# Redesigning a nanobody against the ARAP2 PH domain

The target is the PH domain of human Arf-GAP with Rho-GAP domain, ANK repeat and PH domain-containing protein 2 (ARAP2).

Target sequence: TPEKCGYLELRGYKAKIFTVLSGNSVWLCKNEQDFKSGLGITIIPMNVANVKQVDRTVKQSFEIITPYRSFSFTAETEKEKQDWIEAVQQSIA

Starting nanobody, numbered sequentially along its chain: QGQLVESGGGLVQPGGSLRLSCADAGDIHDLTPMAWYRQAPGKERELVARIVSGGYTYYADFVKGRFTISRDNAKSTLYLQMNSLKPEDTAMYYCARSEGLFVEEEDIDYWGQGTRVTVSA

The predicted pose of the binder on its target:
């Protein structure tokens, strides 16, 4: 059972991305069906990542940062954003 | 246009092995999604294997542990080690790369020209 999952807006993509925190990694999938099938997956390894709230003027946004690139997510609510940040921070720790 | 160049194909007997290479003119890194596809005569092109961030890999069911995808980022090269080859593996093998996050066929931005693998007695 994943620690947390749900759809988030990701910078650069029009459709929301099904995002899953599980096994010390964040999984990015086009949709929930693709996650279940192992298709359309990119994985952010949390052992080389950090999370932060990047820009106070961008509502409900947080960033996962790796040596190669950053992933900017936007949640639908401030509570959802904070829940994701806390979950990801626990995975990194 | 992006340049992917495959090599290592050839004629081999059943049970034999080949190692395919795909040189990428661009820089690749741990998060670059890449894949091998194949197309046999008269059939649709199909996924063989993919590699994504963190070295995570996915293999088509028909592979059944016989092939291994890997890459060397310092050499900008993707590999496919093919063992226990069967006549059914006869096909043109293509290297593929996406500039986005995903490597499904519709997401592929660059295809190589292909290298032919023929497995016959």
């Amino acid at each position: 059972t994943p620690e947390k999952c749900g759809y988030l807006e990701l910078r650069g993509y029009k459709a929301k991305i099904f995002t899953v925190l599980s096994g010390n990694s964040v999984w990015l999938c086009k949709n929930e069906q693709d996650f279940k099938s192992g298709l359309g997956i990119t994985i952010i390894p949390m052992n080389v990542a950090n999370v932060k709230q990047v820009d106070r003027t961008v509502k409900q946004s947080f960033e996962i940062i790796t040596p190669y690139r950053s992933f900017s997510f936007t949640a639908e609510t401030e509570k959802e954003k904070q829940d994701w940040i806390e979950a990801v921070q626990q995975s990194i720790a | 246009q992006g340049q992917l160049v495959e090599s290592g194909g050839g004629l081999v007997q059943p049970g034999g092995s080949l190692r395919l290479s795909c040189a990428d003119a661009g820089d690749i890194h741990d998060l670059t999604p890449m894949a091998w596809y194949r197309q046999a005569p008269g059939k649709e092109r199909e996924l063989v294997a993919r590699i994504v961030s963190g070295g995570y890999t996915y293999y088509a069911d028909f592979v059944k542990g016989r092939f291994t995808i890997s890459r060397d980022n310092a050499k900008s090269t993707l590999y496919l080690q093919m063992n226990s080859l069967k006549p059914e593996d006869t096909a043109m093998y293509y290297c593929a790369r996406s500039e986005g996050l995903f490597v499904e066929e519709e997401d592929i931005d660059y295809w190589g020209q292909g290298t032919r693998v023929t497995v016959s007695a």

Every structure and binding outcome here is a computed prediction, untested by experiment.

## Glutamate 104 to leucine

How does the nanobody fare if we change its glutamate 104 to leucine? It is predicted to fare about equally. In the CDR3 loop, Glu104 rests against the target's Gly40 and hydrogen-bonds to its backbone. Leucine gives up that bond but touches the target's Lys30, Leu39 and Gly40, so added packing may offset the loss. The starting design remains the current lead.

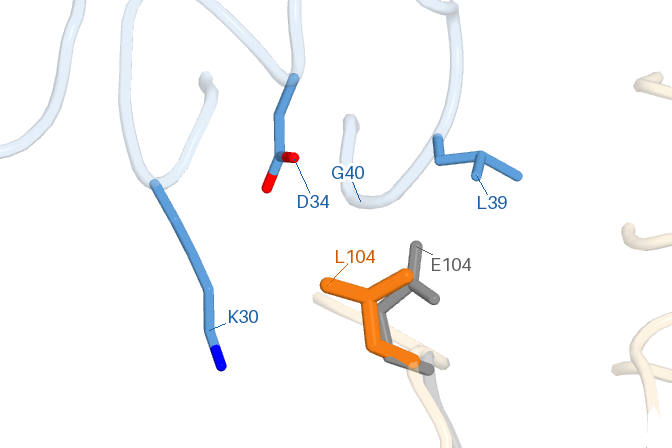
Glutamate 104 to leucine, with the old side chain gray, the new one orange, and target residues Lys30, Asp34, Leu39 and Gly40 blue. Throughout, dashed lines are the polar contacts of just the one model drawn; the discussion ignores those that don't recur across predictions.

## Leucine 31 to tyrosine and phenylalanine 102 to isoleucine

Does the binder gain or lose affinity when we change leucine 31 to tyrosine and phenylalanine 102 to isoleucine? It loses predicted affinity, and neither change is kept. Leu31, in CDR1, lies against the target's Tyr68, Arg69 and Phe71, while Phe102, in CDR3, nestles among target residues including Ile17, Leu28 and Ile41. The variant cannot be placed reliably on the target, and we cannot tell which change is responsible.

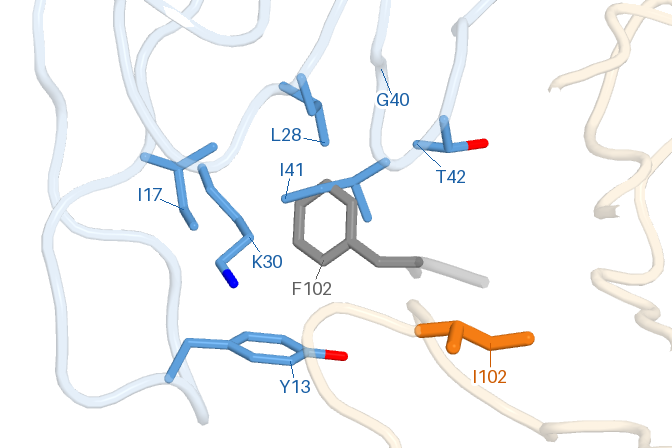
Phenylalanine 102 to isoleucine, with target residues including Ile17, Leu28 and Ile41.

## Tyrosine 58 to phenylalanine

Is changing the binder's tyrosine 58 to phenylalanine enhancing, neutral or detrimental? Neutral, by prediction, so the current lead stands. Tyr58, in CDR2, leans on the target's Leu39. Without its hydroxyl, the ring meets the target's Trp27, Ile41 and Ile43 instead, apparently an even trade of hydrophobic contacts.

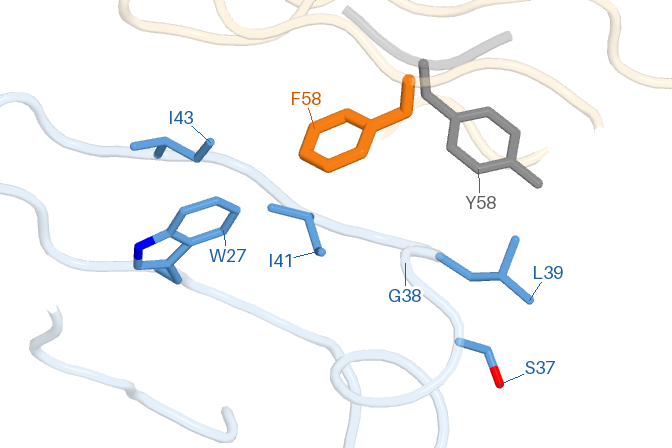
Tyrosine 58 to phenylalanine, near target residues Trp27, Leu39, Ile41 and Ile43.

## Aspartate 107 to leucine

Does changing aspartate 107 to leucine make this nanobody a weaker binder? Yes, it is predicted to be weaker, so aspartate stays. Asp107, in CDR3, forms a salt bridge with the target's Lys30. The variant has no dependable bound model, but leucine cannot pair with a charge, which is a likely cost.

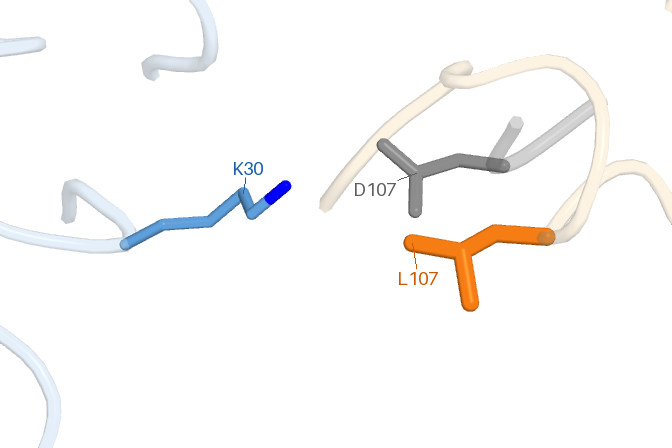
Aspartate 107 to leucine, beside the target's Lys30.

## Leucine 101 to lysine

In what direction, if any, does binding move when we change the binder's leucine 101 to lysine? Sharply downward in the prediction, and the change is dropped. Leu101, in CDR3, sits against the target's Tyr13, Thr42 and Phe71, and its backbone hydrogen-bonds to the first two. Where lysine would sit is uncertain, but a charge probably suits this largely nonpolar patch poorly.

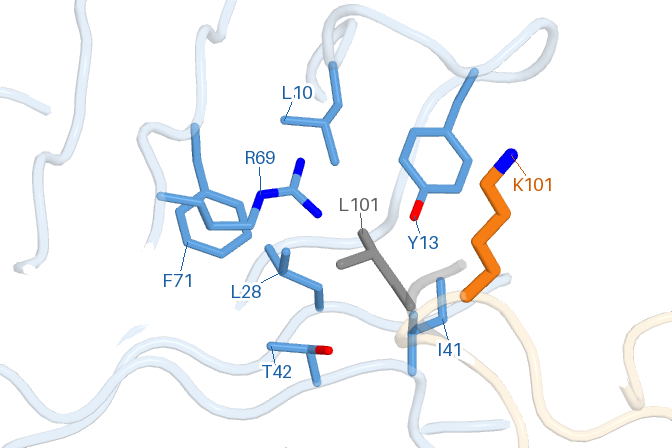
Leucine 101 to lysine, among target residues including Tyr13, Thr42, Arg69 and Phe71.

## Serine 53 to glycine

How does the binder compare with the current lead after changing serine 53 to glycine? It is predicted to fare better, and becomes the current lead. Ser53, in CDR2, hydrogen-bonds to the backbone of the target's Ile43, whereas glycine only grazes Thr42, Ile43 and Pro45. Elsewhere, the binder's Leu31 trades the target's Arg69 for Thr66. These contacts do not readily explain the gain; perhaps glycine's small size and flexible backbone let the loop settle more comfortably.

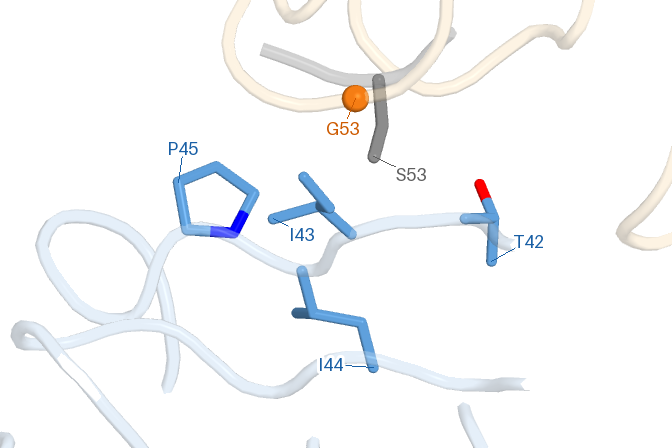
Serine 53 to glycine, alongside target residues Thr42, Ile43, Ile44 and Pro45.

## Histidine 29 to phenylalanine

Is affinity gained or lost by changing the binder's histidine 29 to phenylalanine? Computed affinity falls, so we keep histidine. His29, in CDR1, rests on the target's Tyr68, while phenylalanine finds no lasting contact with the target. An aromatic ring alone seems insufficient here.

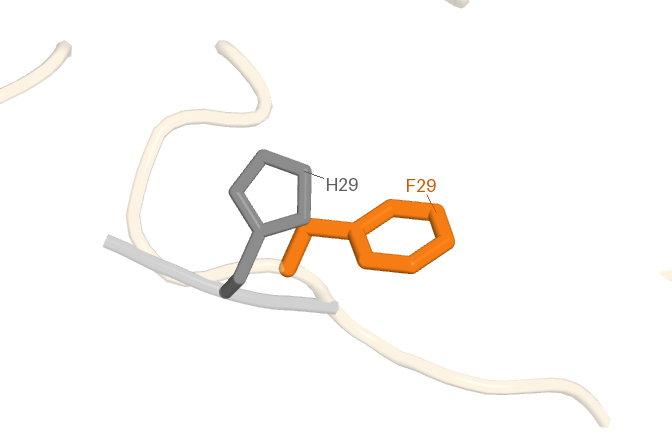
Histidine 29 to phenylalanine, with the old binder laid onto the new pose and no target residue close enough to draw.

## Phenylalanine 102 to tryptophan

How would you classify the effect of changing the binder's phenylalanine 102 to tryptophan? It enhances predicted affinity, and this variant becomes the current lead. Tryptophan keeps phenylalanine's contacts with the target's Tyr13, Ile17, Leu28, Cys29, Lys30, Gly40 and Ile41, and also reaches Thr42. It adds hydrogen bonding to the target backbone at Leu28 and Gly40. The larger ring probably fills the site better, and it carries an NH donor that phenylalanine lacks.

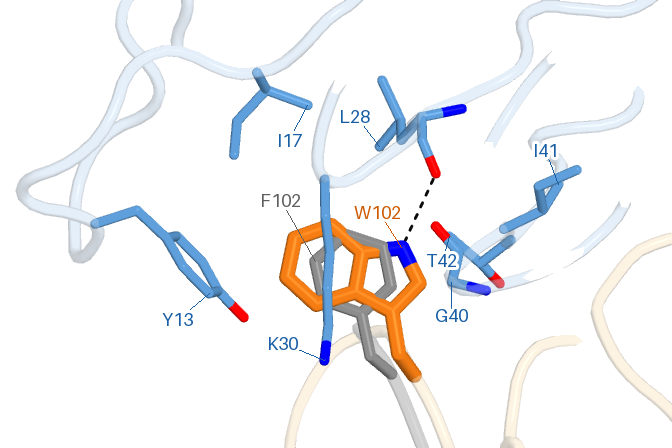
Phenylalanine 102 to tryptophan, among target residues including Tyr13, Leu28, Gly40 and Thr42.

## Arginine 50 to phenylalanine and isoleucine 108 to valine

Do we weaken the binder by changing arginine 50 to phenylalanine and isoleucine 108 to valine? No, it is predicted to be stronger, and both changes enter the current lead. Arg50, in CDR2, hydrogen-bonds to the backbone of the target's Gly38; phenylalanine instead lies against the hydrophobic Leu39. Neither residue at binder position 108, in CDR3, keeps contact with the target.

The binder's Gly53 gains backbone hydrogen bonds to the target's Thr42 and Ile43, while its Leu101 and Glu104 lose their bonds to Thr42 and Gly40, respectively. Its Leu31 returns from the target's Thr66 to Arg69. Phe50 is a tempting explanation, but this step cannot separate the two changes.

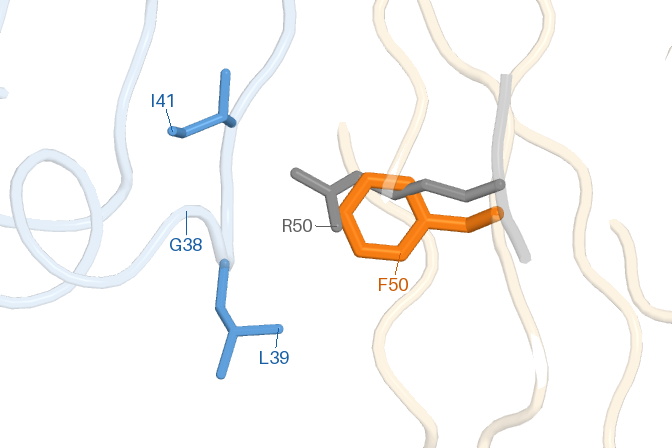
Arginine 50 to phenylalanine, near target residues Gly38, Leu39 and Ile41.

## Tyrosine 58 to phenylalanine, alongside Phe50

How does changing the binder's tyrosine 58 to phenylalanine fare in this new setting? About equally, in the prediction, so tyrosine stays. Both rings touch the target's Gly38 and Leu39. Together with the earlier step, this suggests that the hydroxyl contributes little.

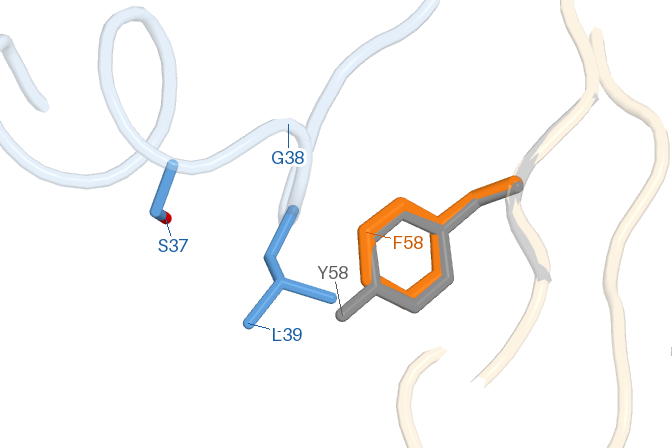
Tyrosine 58 to phenylalanine, beside target residues Ser37, Gly38 and Leu39.

## Phenylalanine 50 to leucine and tryptophan 102 to aspartate

Does the binder gain or lose affinity on changing phenylalanine 50 to leucine and tryptophan 102 to aspartate? It is predicted to lose a great deal, and the current lead stands. Phe50 covers the target's Leu39 and Trp102 occupies the site around Leu28, but the variant has no trustworthy bound arrangement. A small, charged residue in that largely hydrophobic site is a plausible cause, though the leucine may contribute too.

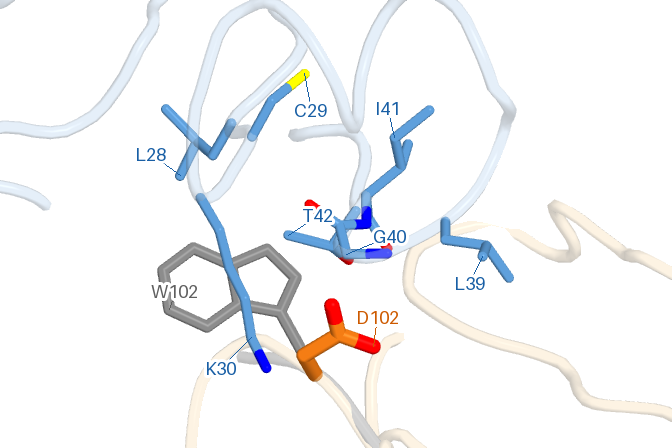
Tryptophan 102 to aspartate, with the variant laid onto the earlier design's pose near target residues Leu28, Lys30, Gly40 and Ile41.

## Tryptophan 102 to serine and glutamate 104 to glycine

Is it enhancing, neutral or detrimental to change the binder's tryptophan 102 to serine and glutamate 104 to glycine? Strongly detrimental to predicted affinity, so neither is kept. Serine is too small to reproduce tryptophan's packing. Glycine removes the salt bridge that Glu104 now makes with the target's Lys30, though also a negative charge near its Asp34. The variant's placement is uncertain, and the loss cannot be divided between the changes.

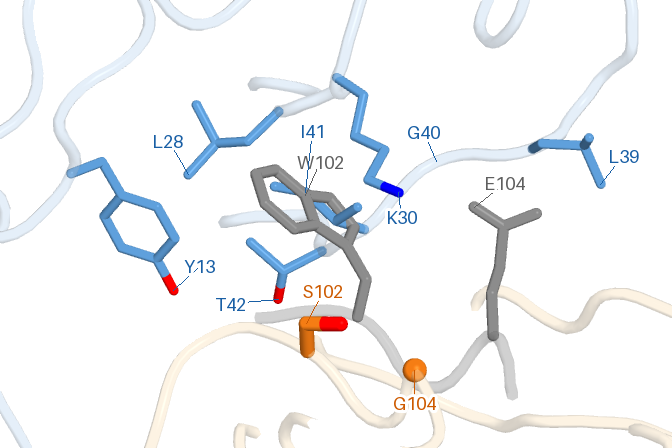
Tryptophan 102 to serine and glutamate 104 to glycine, with target residues including Leu28, Lys30, Leu39 and Gly40.

## Tryptophan 102 to phenylalanine

Is the binder weaker if we return tryptophan 102 to phenylalanine? Yes, modelled binding weakens, and tryptophan stays. Phenylalanine touches the same target residues but loses the hydrogen bonding to the backbone of Leu28 and Gly40. This single change supports the idea that tryptophan's NH matters, although its greater size may also help.

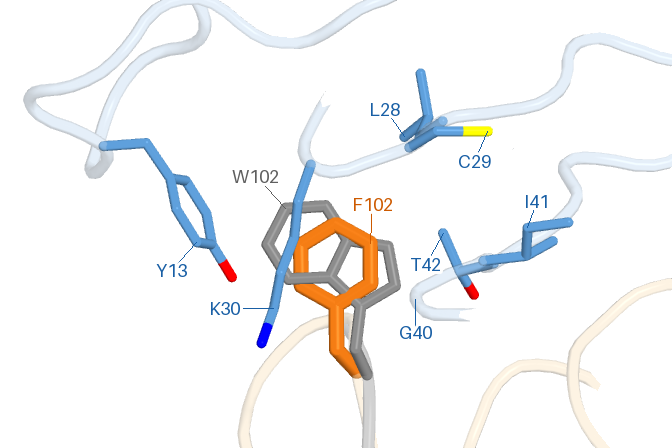
Tryptophan 102 to phenylalanine, among target residues including Tyr13, Leu28, Cys29 and Gly40.

## Aspartate 107 to tryptophan

Which way, if any, does changing the binder's aspartate 107 to tryptophan move binding? Downward, by prediction, so it is not adopted. The salt bridge to the target's Lys30 gives way to packing against Tyr13. The binder's Gly53 loses its hydrogen bonds to the target's Thr42 and Ile43, and its Leu31 shifts from Arg69 to Thr66. Its Leu101 gains contact with the target's Leu10 and a bond to Thr42, apparently too little to compensate.

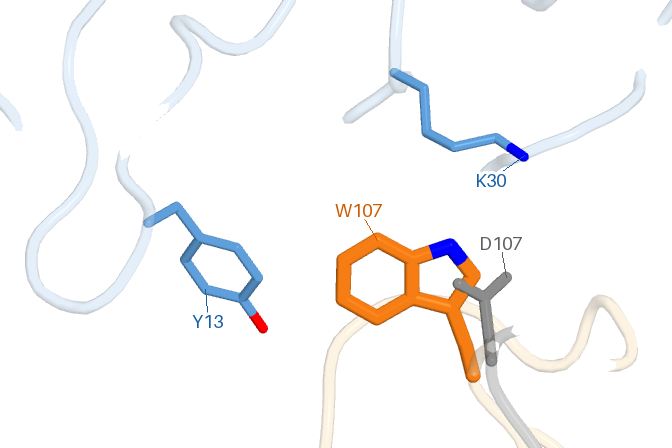
Aspartate 107 to tryptophan, with target residues Tyr13 and Lys30.

## Valine 52 to leucine

How does the binder fare when we change valine 52 to leucine? It is predicted to fare far worse, so valine remains. Val52, in CDR2, touches the target's Thr42. Leucine keeps that contact and adds Ile41, while the binder's Glu104 gains a hydrogen bond to the target's Gly40 backbone. The contacts do not explain so large a loss, though the longer side chain might strain the fit.

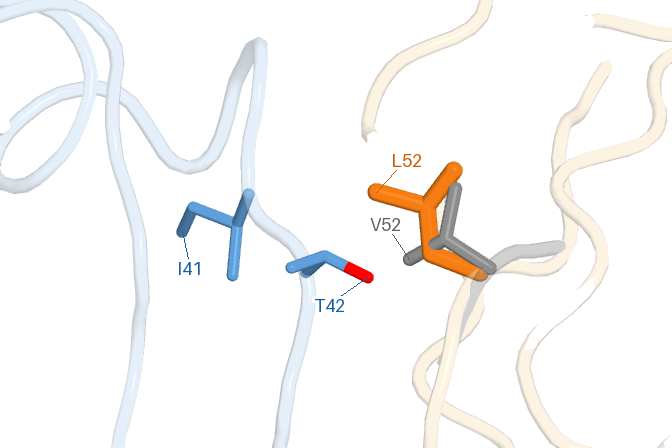
Valine 52 to leucine, beside target residues Ile41 and Thr42.

## Histidine 29 to methionine

Would you expect a gain or a loss from changing the binder's histidine 29 to methionine? The prediction is a loss of affinity, leaving the current lead in place. Both side chains meet the target's Tyr68, so the contacts offer no clear reason. Since phenylalanine also does worse, histidine's compact, polar ring may be what suits this spot.

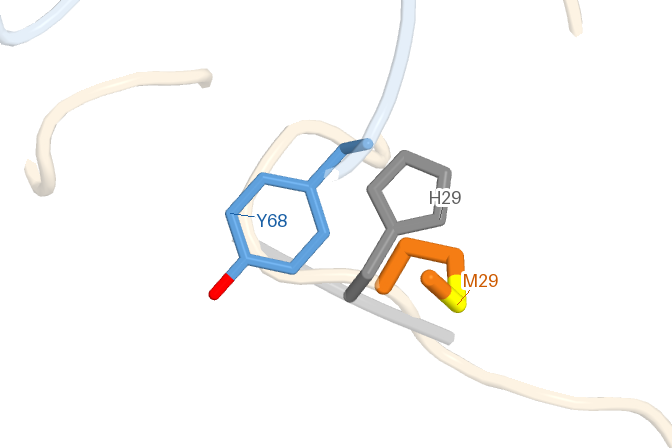
Histidine 29 to methionine, next to the target's Tyr68.

## Tryptophan 102 to methionine

Does changing the binder's tryptophan 102 to methionine help, harm or make no difference? It greatly harms predicted affinity and is set aside. No reliable bound structure emerges. Methionine is hydrophobic, but it lacks both the broad ring and the donor that bonds to the target's Leu28 and Gly40, suggesting that hydrophobicity alone is not enough.

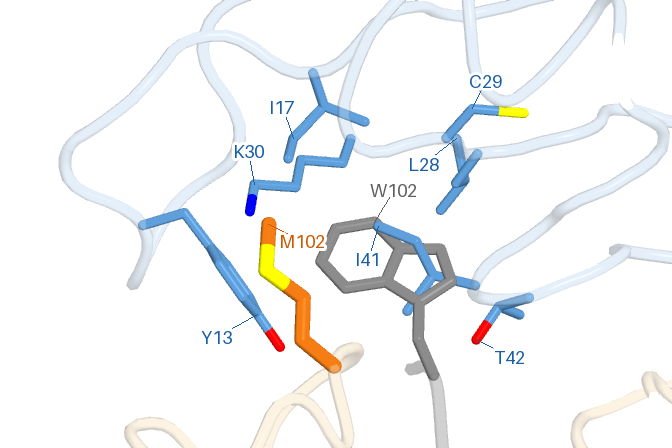
Tryptophan 102 to methionine, among target residues including Tyr13, Ile17, Leu28 and Ile41.

## Aspartate 107 to glycine

Does changing aspartate 107 to glycine weaken the binder? Yes, its expected affinity drops, and aspartate is retained. Glycine loses the salt bridge to the target's Lys30 and holds no contact of its own. As with tryptophan here, the binder's Gly53 loses its bonds to the target, Leu31 moves to the target's Thr66, and Leu101 regains its bond to the target's Thr42. Leucine, tryptophan and glycine all do worse, which points to the missing negative charge.

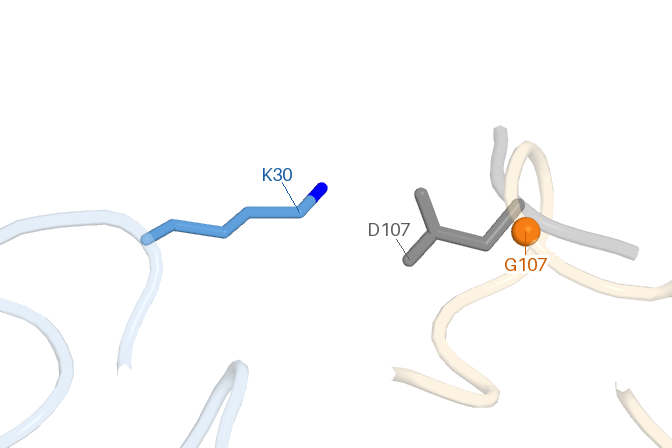
Aspartate 107 to glycine, beside the target's Lys30.

## The resulting design

The best design overall combines serine 53 to glycine, phenylalanine 102 to tryptophan, arginine 50 to phenylalanine and isoleucine 108 to valine. It is predicted to bind far better than the starting nanobody, and its interface is modelled with confidence.

Final sequence: QGQLVESGGGLVQPGGSLRLSCADAGDIHDLTPMAWYRQAPGKERELVAFIVGGGYTYYADFVKGRFTISRDNAKSTLYLQMNSLKPEDTAMYYCARSEGLWVEEEDVDYWGQGTRVTVSA

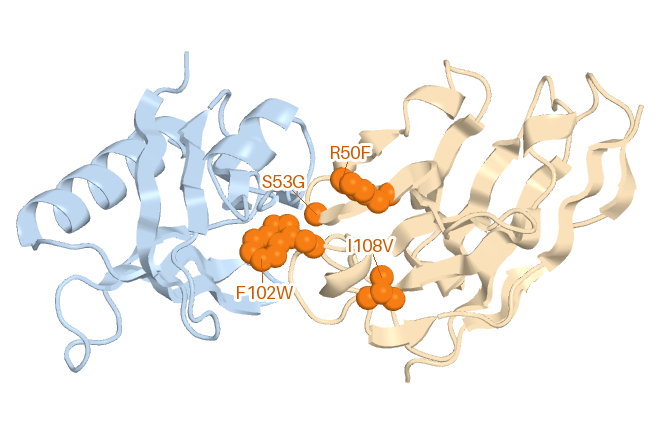
The whole final complex, with the target pale blue, the binder pale orange, and side chains that differ from the start as orange spheres.

## What does this target want from a binder?

In CDR3, the predictions favor tryptophan at 102, which combines broad packing around the target's Ile17, Leu28 and Ile41 with hydrogen bonding to its backbone. They favor nonpolar leucine at 101, against the target's Tyr13, and a negative charge at 107, which joins the binder's Glu104 and Glu106 around the target's Lys30.

In CDR2, they favor valine at 52 and glycine at 53, beside the target strand bearing Thr42 and Ile43. Phe50, against the target's Leu39, is favored as a pair with Val108. Position 58 accepts tyrosine or phenylalanine. In CDR1, histidine is preferred at 29, where it joins Asp30 and Leu31 around the target's Tyr68.

The predictions argue against smaller side chains at binder position 102, lysine at 101, leucine at 52, uncharged residues at 107, and phenylalanine or methionine at 29. They favor side chains matched to each site in shape and chemistry, since extra contacts alone do not ensure stronger predicted binding.